Antibody edits against an FAD-dependent oxidoreductase

A lysine near the target's C terminus marked the site, lying against phenylalanines of the starting antibody Fv. The target was an FAD-dependent pyridine nucleotide-disulfide oxidoreductase from Actinomycetes, possibly just one domain of it.

Target sequence: MKGQPMVSETHVRELLESSYEDAHLILEMGQLSVIDGASAEKDESALVVATARELRESHDVAHVNDEELTSIAALLDDRIAKLGA

Starting design: VH: DVQLQESGPSLVKPSQTLSLTCSVTGDSIGLNFWSWIRKFPGNRLEYMGFVNYGGKAKYNPSLKSRISITRDTSKNQYYLDLNSVTTEDTATYYCANENGEYWGQGTLVTVSA VL: DIVLTQSPATLSVTPGNSVSLSCRASQSVDMYLHWYQQKSHESPRLLIKYASFRDSGIPSRFSGSGSGTDFTLSINSVETEDFGMYFCQQSYSAPDTFGGGTKLEIK

Computed backbone of the complex, before any changes:
């Protein structure tokens, strides 16, 4: 059941615009954050929600507008809900 | 470009286990979750369940005691096992990625004595 | 389970005319309602995700609207390639469910 959205357009923009080579959006202790990929791989308590590389491969990031950011955020909310399966 | 393809038997006898494979090419089964959906005669679609990237699955309660969805990341494949089938399980079975953006071609499985 | 009721069951249209297809949910699904097209002998094709967002490559003559319980798929100026089945799907509450479909056929 989808209550309040966790992922915002700001999270998606932060992930795609990060200076890290392959930034990871992670969920840890109920909080979302964008960290570098090496740190995410070492953090056994973090659930990886998305990576910048994955999103760039599946979306035309050169033409991402606010509408597309909204749909990506909704996708990642769906993914988070299913990570708790 | 991502492609999915179902494979497995087209005919299964009642009480047996239906086992299908979804092969994914053009991408890994990485962070996605992957779903099985079936379409009964008469155009009724049923979402059967999914497996997430950590290997954890969730199933439609109508199937929970009979269904298993698993994955093998080294082969880029995920699997459906449906045990104790009856003729009511006759359907076209599809695998799909998380958003339903990519679907396999579908495979008709007939359950008949 | 959330029941999705699609109407009409069959919609006959002359190419060039516009149509609207209805999907009503038994309880709110917020924006988590998606539309698929399925032609004979083909797999479902995602058209609209999250009520109103066209999937990549979907022609602009397709549009979606609504939220909560009442959703509409609109096809402006139907083309001959558009005939087939249309399904809505909700992903708000497990298990995901599909509507019974609307058949769009040539008048």
């Amino acid at each position: 059941m989808k209550g309040q959205p966790m992922v915002s357009e700001t999270h998606v923009r932060e992930l795609l615009e990060s200076s890290y080579e392959d930034a990871h959006l992670i969920l840890e202790m109920g909080q979302l954050s964008v960290i570098d990929g090496a740190s995410a791989e070492k953090d056994e308590s973090a659930l990886v929600v998305a990576t910048a590389r994955e999103l760039r491969e599946s979306h035309d990031v050169a033409h991402v507008n606010d509408e597309e950011l909204t749909s990506i955020a909704a996708l990642l909310d769906d993914r988070i809900a299913k990570l708790g399966a | 470009d991502v492609q999915l393809q179902e494979s497995g038997p087209s005919l299964v006898k009642p009480s047996q286990t239906l086992s299908l494979t979804c092969s994914v090419t053009g991408d890994s089964i990485g962070l996605n979750f992957w779903s099985w959906i079936r379409k009964f005669p008469g155009n009724r679609l049923e979402y059967m369940g999914f497996v997430n990237y950590g290997g954890k699955a969730k199933y439609n309660p109508s199937l929970k005691s009979r269904i298993s969805i698993t994955r093998d990341t080294s082969k880029n494949q995920y699997y459906l096992d449906l045990n104790s089938v009856t003729t009511e399980d006759t359907a076209t079975y599809y695998c799909a990625n998380e958003n339903g953006e990519y679907w396999g071609q579908g495979t008709l499985v007939t359950v008949s004595a | 389970d959330i029941v999705l009721t699609q109407s009409p069951a069959t919609l006959s249209v002359t190419p060039g005319n516009s149509v609207s297809l209805s999907c009503r949910a038994s309880q709110s699904v917020d924006m988590y309602l998606h539309w698929y097209q399925q032609k004979s002998h083909e797999s479902p094709r995602l058209l609209i995700k999250y009520a109103s967002f066209r999937d990549s490559g979907i022609p602009s003559r397709f549009s979606g609207s609504g939220s909560g319980t009442d959703f509409t798929l609109s096809i402006n100026s139907v083309e001959t390639e558009d005939f087939g089945m249309y399904f809505c799907q909700q992903s708000y509450s497990a298990p995901d469910t599909f509507g019974g479909g609307t058949k769009l056929e040539i008048k």

All structures and binding changes here were predicted by computation, and none was observed experimentally. Numbering runs sequentially along each chain, not by an antibody scheme. Binder residues are marked VH or VL, and unmarked residues belong to the target. Each step was made from, and compared with, the best design so far, called the working design.

Step 1. VL Y32H was favored by the calculation and kept. In CDR-L1, the tyrosine had rested on K2, whereas the histidine lay against helix residues A74 and D78 and hydrogen-bonded to D78. A compact donor plausibly suited that carboxylate, although the pose also shifted and rearranged VH contacts.

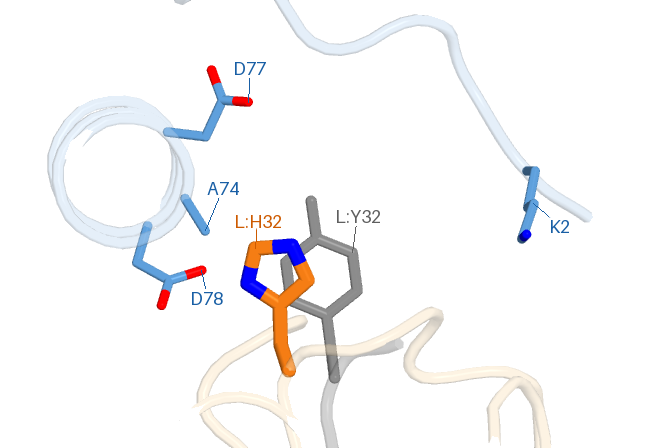
VL Y32H with target K2, A74, D77 and D78, showing the old side chain in gray, the new in orange and target residues in blue. In every panel, a dashed line is a polar contact in that particular model; the text counts only contacts that most of the models share.

Step 2. The calculation favored VH I29N, which was carried forward. The CDR-H1 isoleucine had no stable partner, but asparagine reached E54, suggesting that an amide suited this acidic patch. The pose moved, restoring VH L31 to V48 and A50 and VH F33 to K82, while VH N32 lost its hydrogen bond to R79.

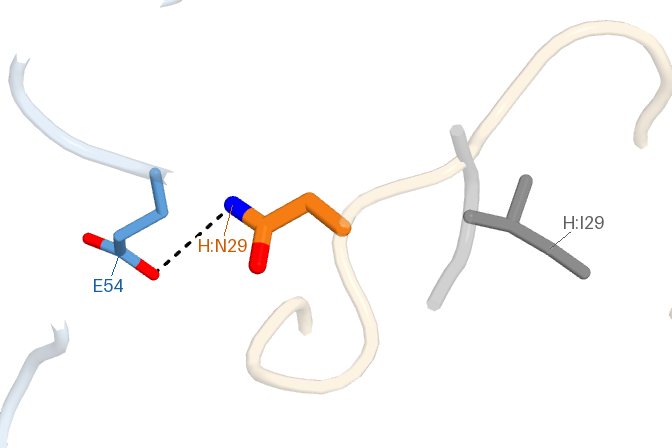
VH I29N beside target E54.

Step 3. VH G54L with VL D30G/M31I/F53T was favored and became the working design. The new CDR-H2 leucine made a nonpolar contact with L83 that glycine had lacked. VL position 30 stayed off the target, VL I31 kept A74 but left T70, and VL T53 kept S71 but left E67 and T70. Covering L83 may have helped, but no edit could be credited alone.

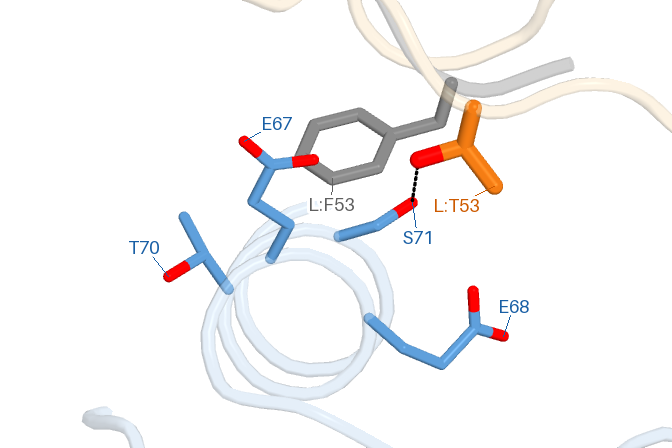
VL F53T with target E67, E68, T70 and S71.

Step 4. VH F33Q/F50W/E98Q with VL Y50V was strongly disfavored and discarded. Previously, both phenylalanines had lain against K82, VH E98 had formed a salt bridge with R79, and VL Y50 had covered the helix while hydrogen-bonding to D78. The variant could not be placed reliably, so its contacts offered no explanation.

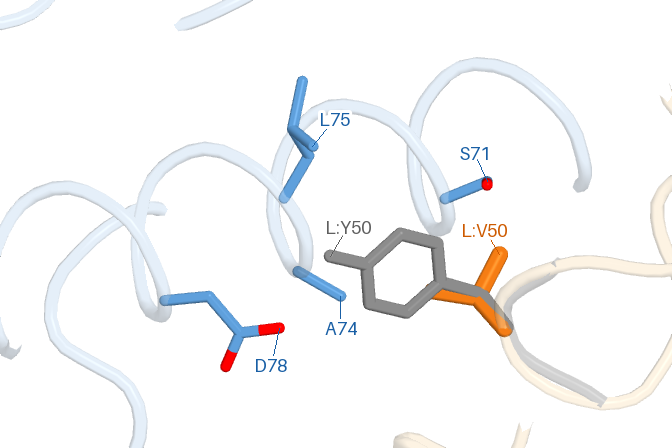
VL Y50V, laid onto the earlier design's pose, with target S71, A74, L75 and D78.

Step 5. VH F33L/F50W with VL Y50N/T53D was heavily disfavored by the calculation and dropped. The edits altered side chains touching K82 and the helix from S71 to D78, and no dependable pose emerged. VH F50W, shared with step 4, may have crowded K82 but was never tested alone.

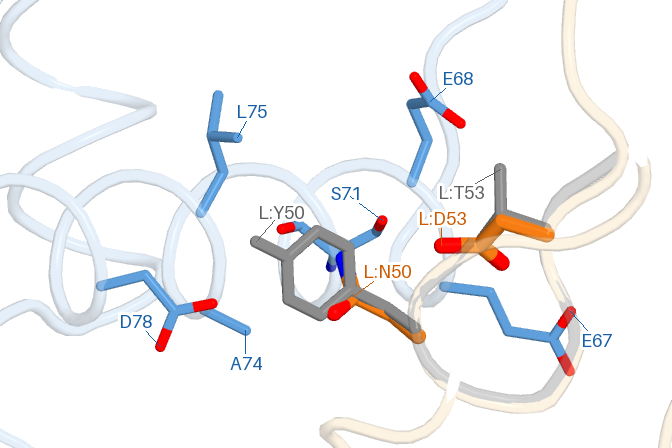
VL Y50N/T53D, laid onto the earlier design's pose, with target E67, E68, S71, A74, L75 and D78.

Step 6. VH K58W was disfavored and not kept. The lysine had touched the terminal A85. Tryptophan leaned on K82 instead, and VH N52 lost its contact with L83, suggesting that the bulky ring disturbed the fit of CDR-H2.

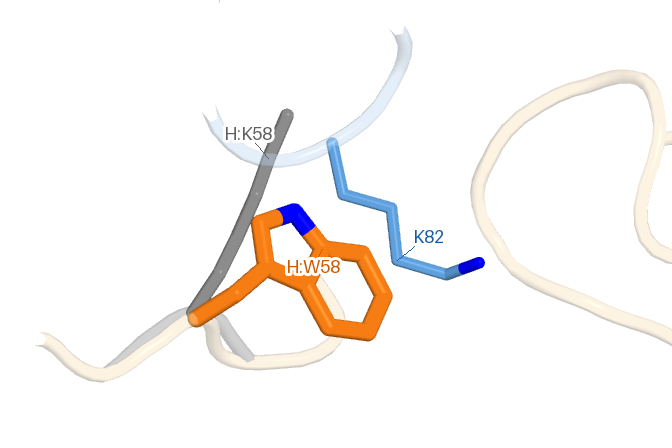
VH K58W near target K82, with the old binder laid onto the new pose.

Step 7. VH S28V/N29K/N32D with VL T53F was neither favored nor disfavored, so the working design stood. VH V28 lost a marginal contact with E57, and VH K29 gave up the hydrogen bond that asparagine by then made to E54. VH D32 gained a salt bridge to R79 but sat near the like-charged E54, while VL F53 regained E67 and T70. Gains and losses may have cancelled.

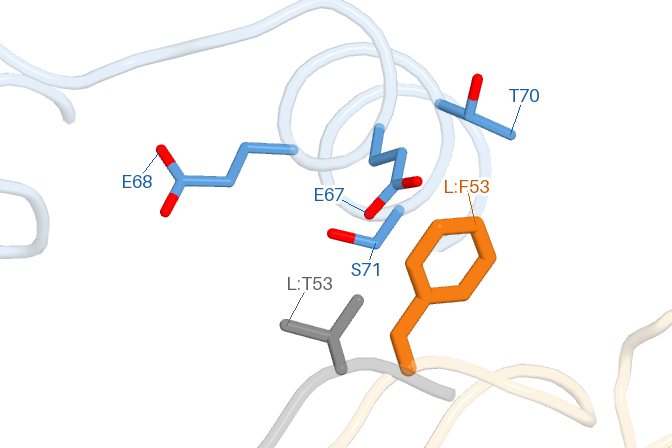
VL T53F with target E67, E68, T70 and S71.

Step 8. The calculation was indifferent to VL A94L, which was left out. Leucine reached from CDR-L3 to K82, where alanine had no lasting contact, but the extra packing brought no predicted gain in binding.

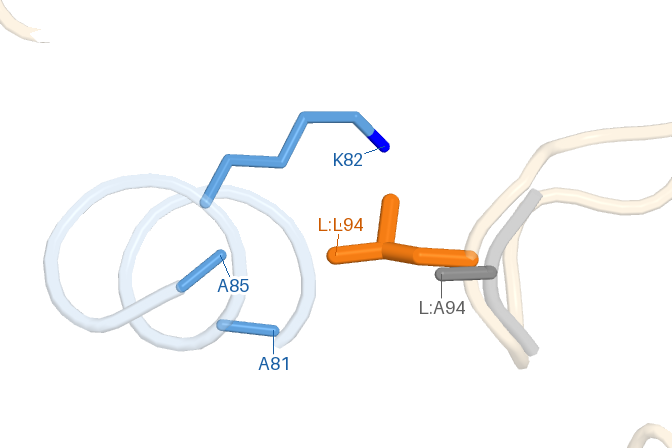
VL A94L with target A81, K82 and A85.

Step 9. VH S28T made no appreciable difference and was not adopted. Serine had only grazed E57, whereas threonine hydrogen-bonded to it. Such a bond may have done little more than replace one to water.

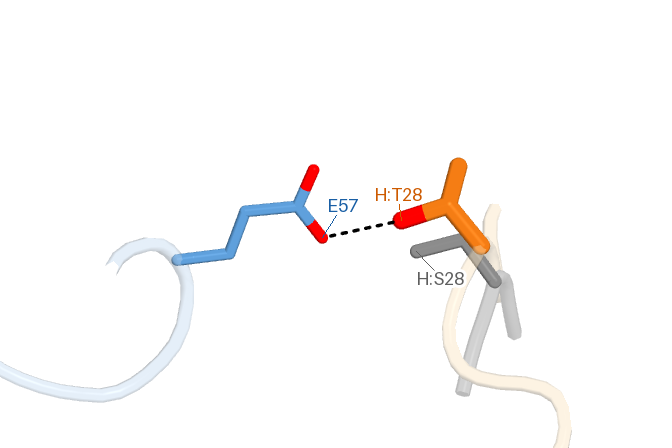
VH S28T beside target E57.

Step 10. VL T53F alone came out level with the working design, and threonine stayed. The CDR-L2 ring kept S71 and added E68. This neutral reversal suggested that the gain in step 3 had come from the other edits.

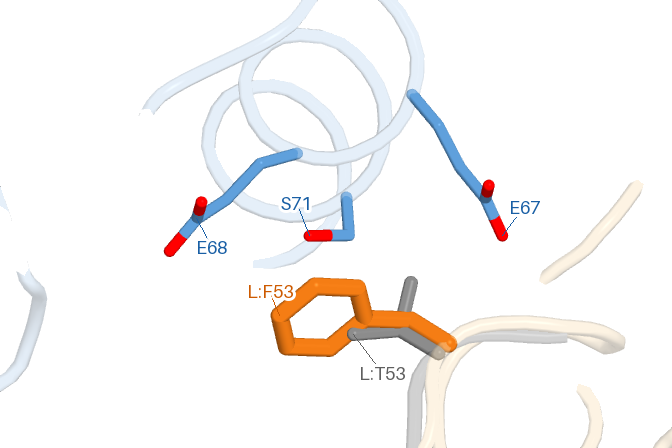
VL T53F with target E67, E68 and S71.

Step 11. VL Y92H was neutral in the calculation and was set aside. Histidine lost the tyrosine's contact with K2, while VH Y53 gained packing against V48. Either the contact with the N-terminal loop mattered little or the gain offset it.

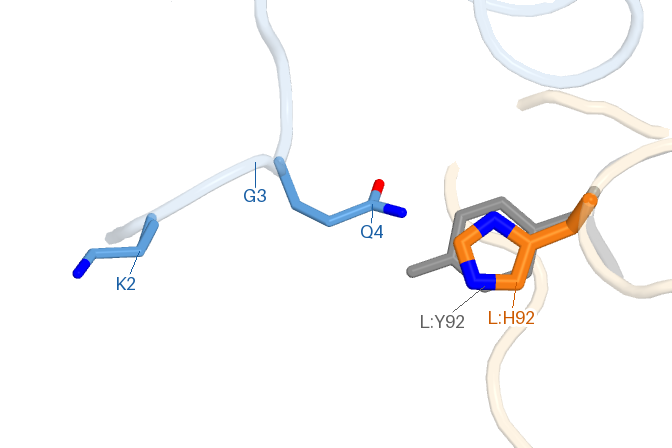
VL Y92H with target K2, G3 and Q4.

Step 12. VL S91T left the prediction essentially unchanged and was not retained. Both side chains offered a hydroxyl and hydrogen-bonded to D78, so the added methyl group apparently contributed little.

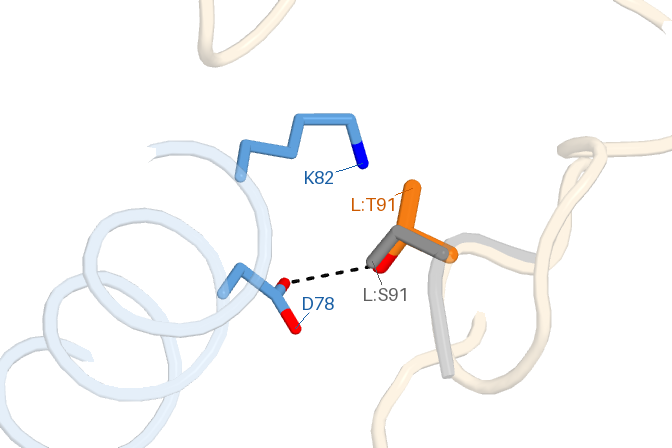
VL S91T with target D78 and K82.

Step 13. The calculation disfavored VH N52Y, and asparagine stayed. Its amide had hydrogen-bonded to the K82 backbone. Tyrosine bonded instead to E54, R79 and the V49 backbone, in a shifted pose that pulled VH L31 off V48 and A50. The new polar bonds apparently did not repay the loss of the original fit.

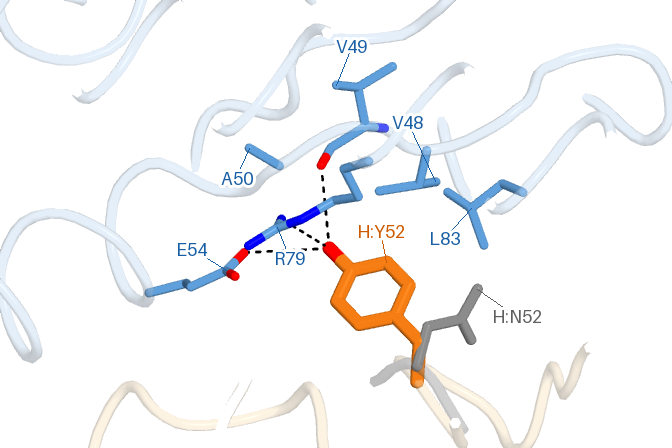
VH N52Y with target V48, V49, A50, E54, R79 and L83, the old binder laid onto the new pose.

Step 14. VH F33K was strongly disfavored and rejected. The CDR-H1 ring had lain against K82, and the variant had no trustworthy pose. Replacing a nonpolar surface with a positive charge near K82 and R79 probably cost packing and added repulsion.

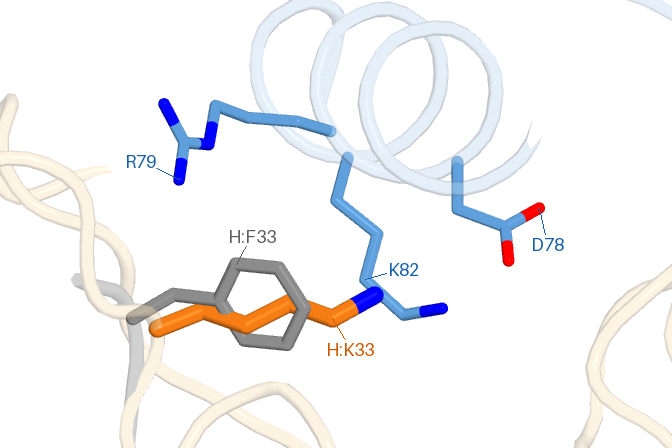
VH F33K, laid onto the earlier design's pose, with target D78, R79 and K82.

Step 15. VH L31Y was neither favored nor disfavored, and leucine remained. Tyrosine held V48 but exchanged A50 and E54 for T51. This strand surface seemed to accept either an aliphatic or an aromatic partner.

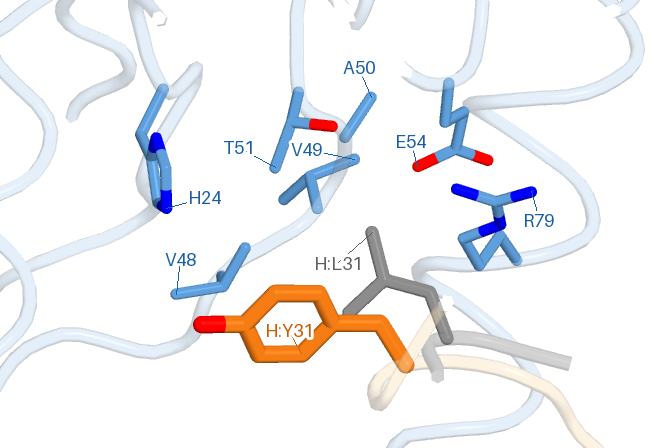
VH L31Y with target residues including V48, A50, T51 and E54.

Step 16. VH F33I/K56D/K58N with VL Y92F roughly matched the working design and was not taken up. VH I33 touched both K82 and R79, consistent with a nonpolar side chain standing in for the ring. VH position 56 remained free of the target, VH N58 lost A85, and VL F92 kept K2 without the hydroxyl.

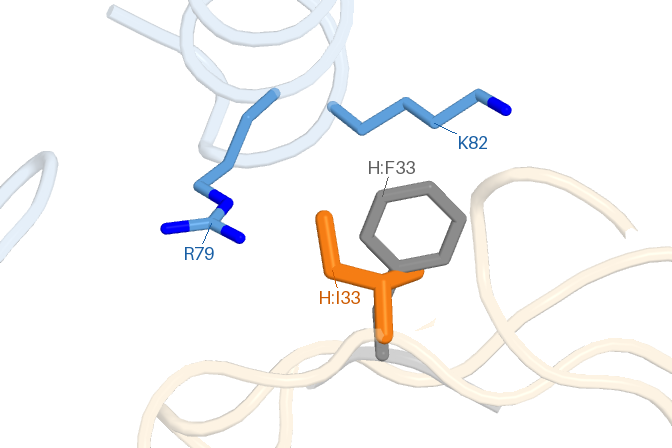
VH F33I with target R79 and K82.

Step 17. VH N29L/N52D/Y53I with VL H32R was sharply disfavored and discarded. The replaced residues had hydrogen-bonded to E54, the K82 backbone, the V48 backbone and D78, respectively. Disturbing these bonds together was a plausible cause, but the variant's placement was too uncertain to confirm it.

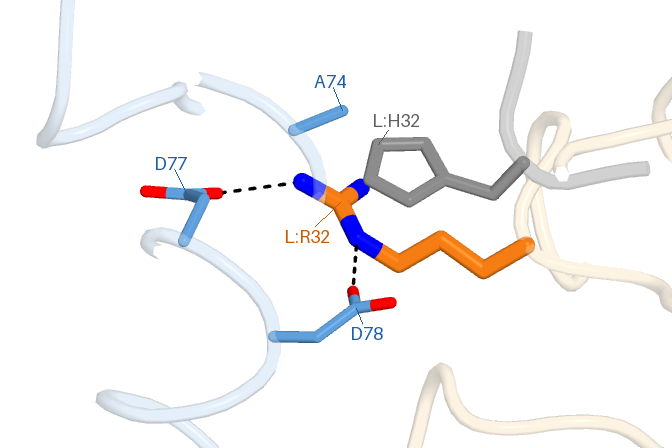
VL H32R with target A74, D77 and D78.

Step 18. For VH F33Y/K56N with VL Y50V/S93P, the calculation showed no clear preference, and the working design was retained. VH Y33 still lay on K82, while VH N56 and VL P93, like their predecessors, made no stable contact. VL V50 kept S71, A74 and L75 but lost D78. Elsewhere, VL Y92 gained M1 and VH L31 left E54. The tolerance of valine here suggested that it did not by itself explain step 4.

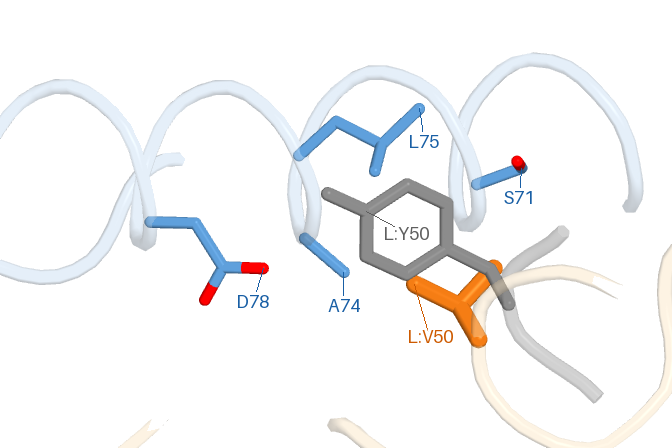
VL Y50V with target S71, A74, L75 and D78.

The best design overall was that of step 3, carrying VH I29N/G54L and VL D30G/M31I/Y32H/F53T. The calculation strongly favored it over the start and predicted its interface with confidence.

Final design: VH: DVQLQESGPSLVKPSQTLSLTCSVTGDSNGLNFWSWIRKFPGNRLEYMGFVNYLGKAKYNPSLKSRISITRDTSKNQYYLDLNSVTTEDTATYYCANENGEYWGQGTLVTVSA VL: DIVLTQSPATLSVTPGNSVSLSCRASQSVGIHLHWYQQKSHESPRLLIKYASTRDSGIPSRFSGSGSGTDFTLSINSVETEDFGMYFCQQSYSAPDTFGGGTKLEIK

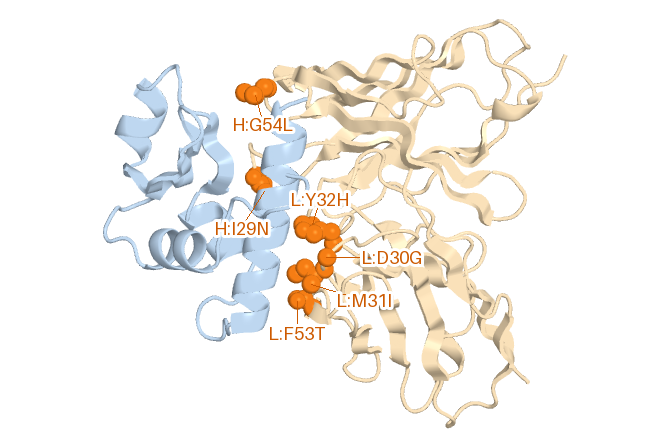
The whole final complex, with the target in pale blue, the binder in pale orange and side chains that differ from the start as orange spheres.

Overall, the predictions favored nonpolar cover for K82 and L83, supplied by VH F33, VH F50 and VH L54, with isoleucine or tyrosine tolerated at VH 33 alongside other edits. They favored compact hydrogen-bonding side chains at specific polar sites: histidine at VL 32 for D78, asparagine at VH 29 for E54, and asparagine at VH 52 for the K82 backbone. VH L31 and VH Y53 held the strand at V48, and VL Y50 covered the helix around A74 and L75. Salt bridges joined VH E98 to R79 and VL D96 to K82, though neither was tested alone.

The predictions argued against lysine at VH 33, large rings at VH 52 or VH 58, and replacing several hydrogen-bonding residues at once. Extra contacts from VH 28, VL 53 or VL 94 brought no computed benefit.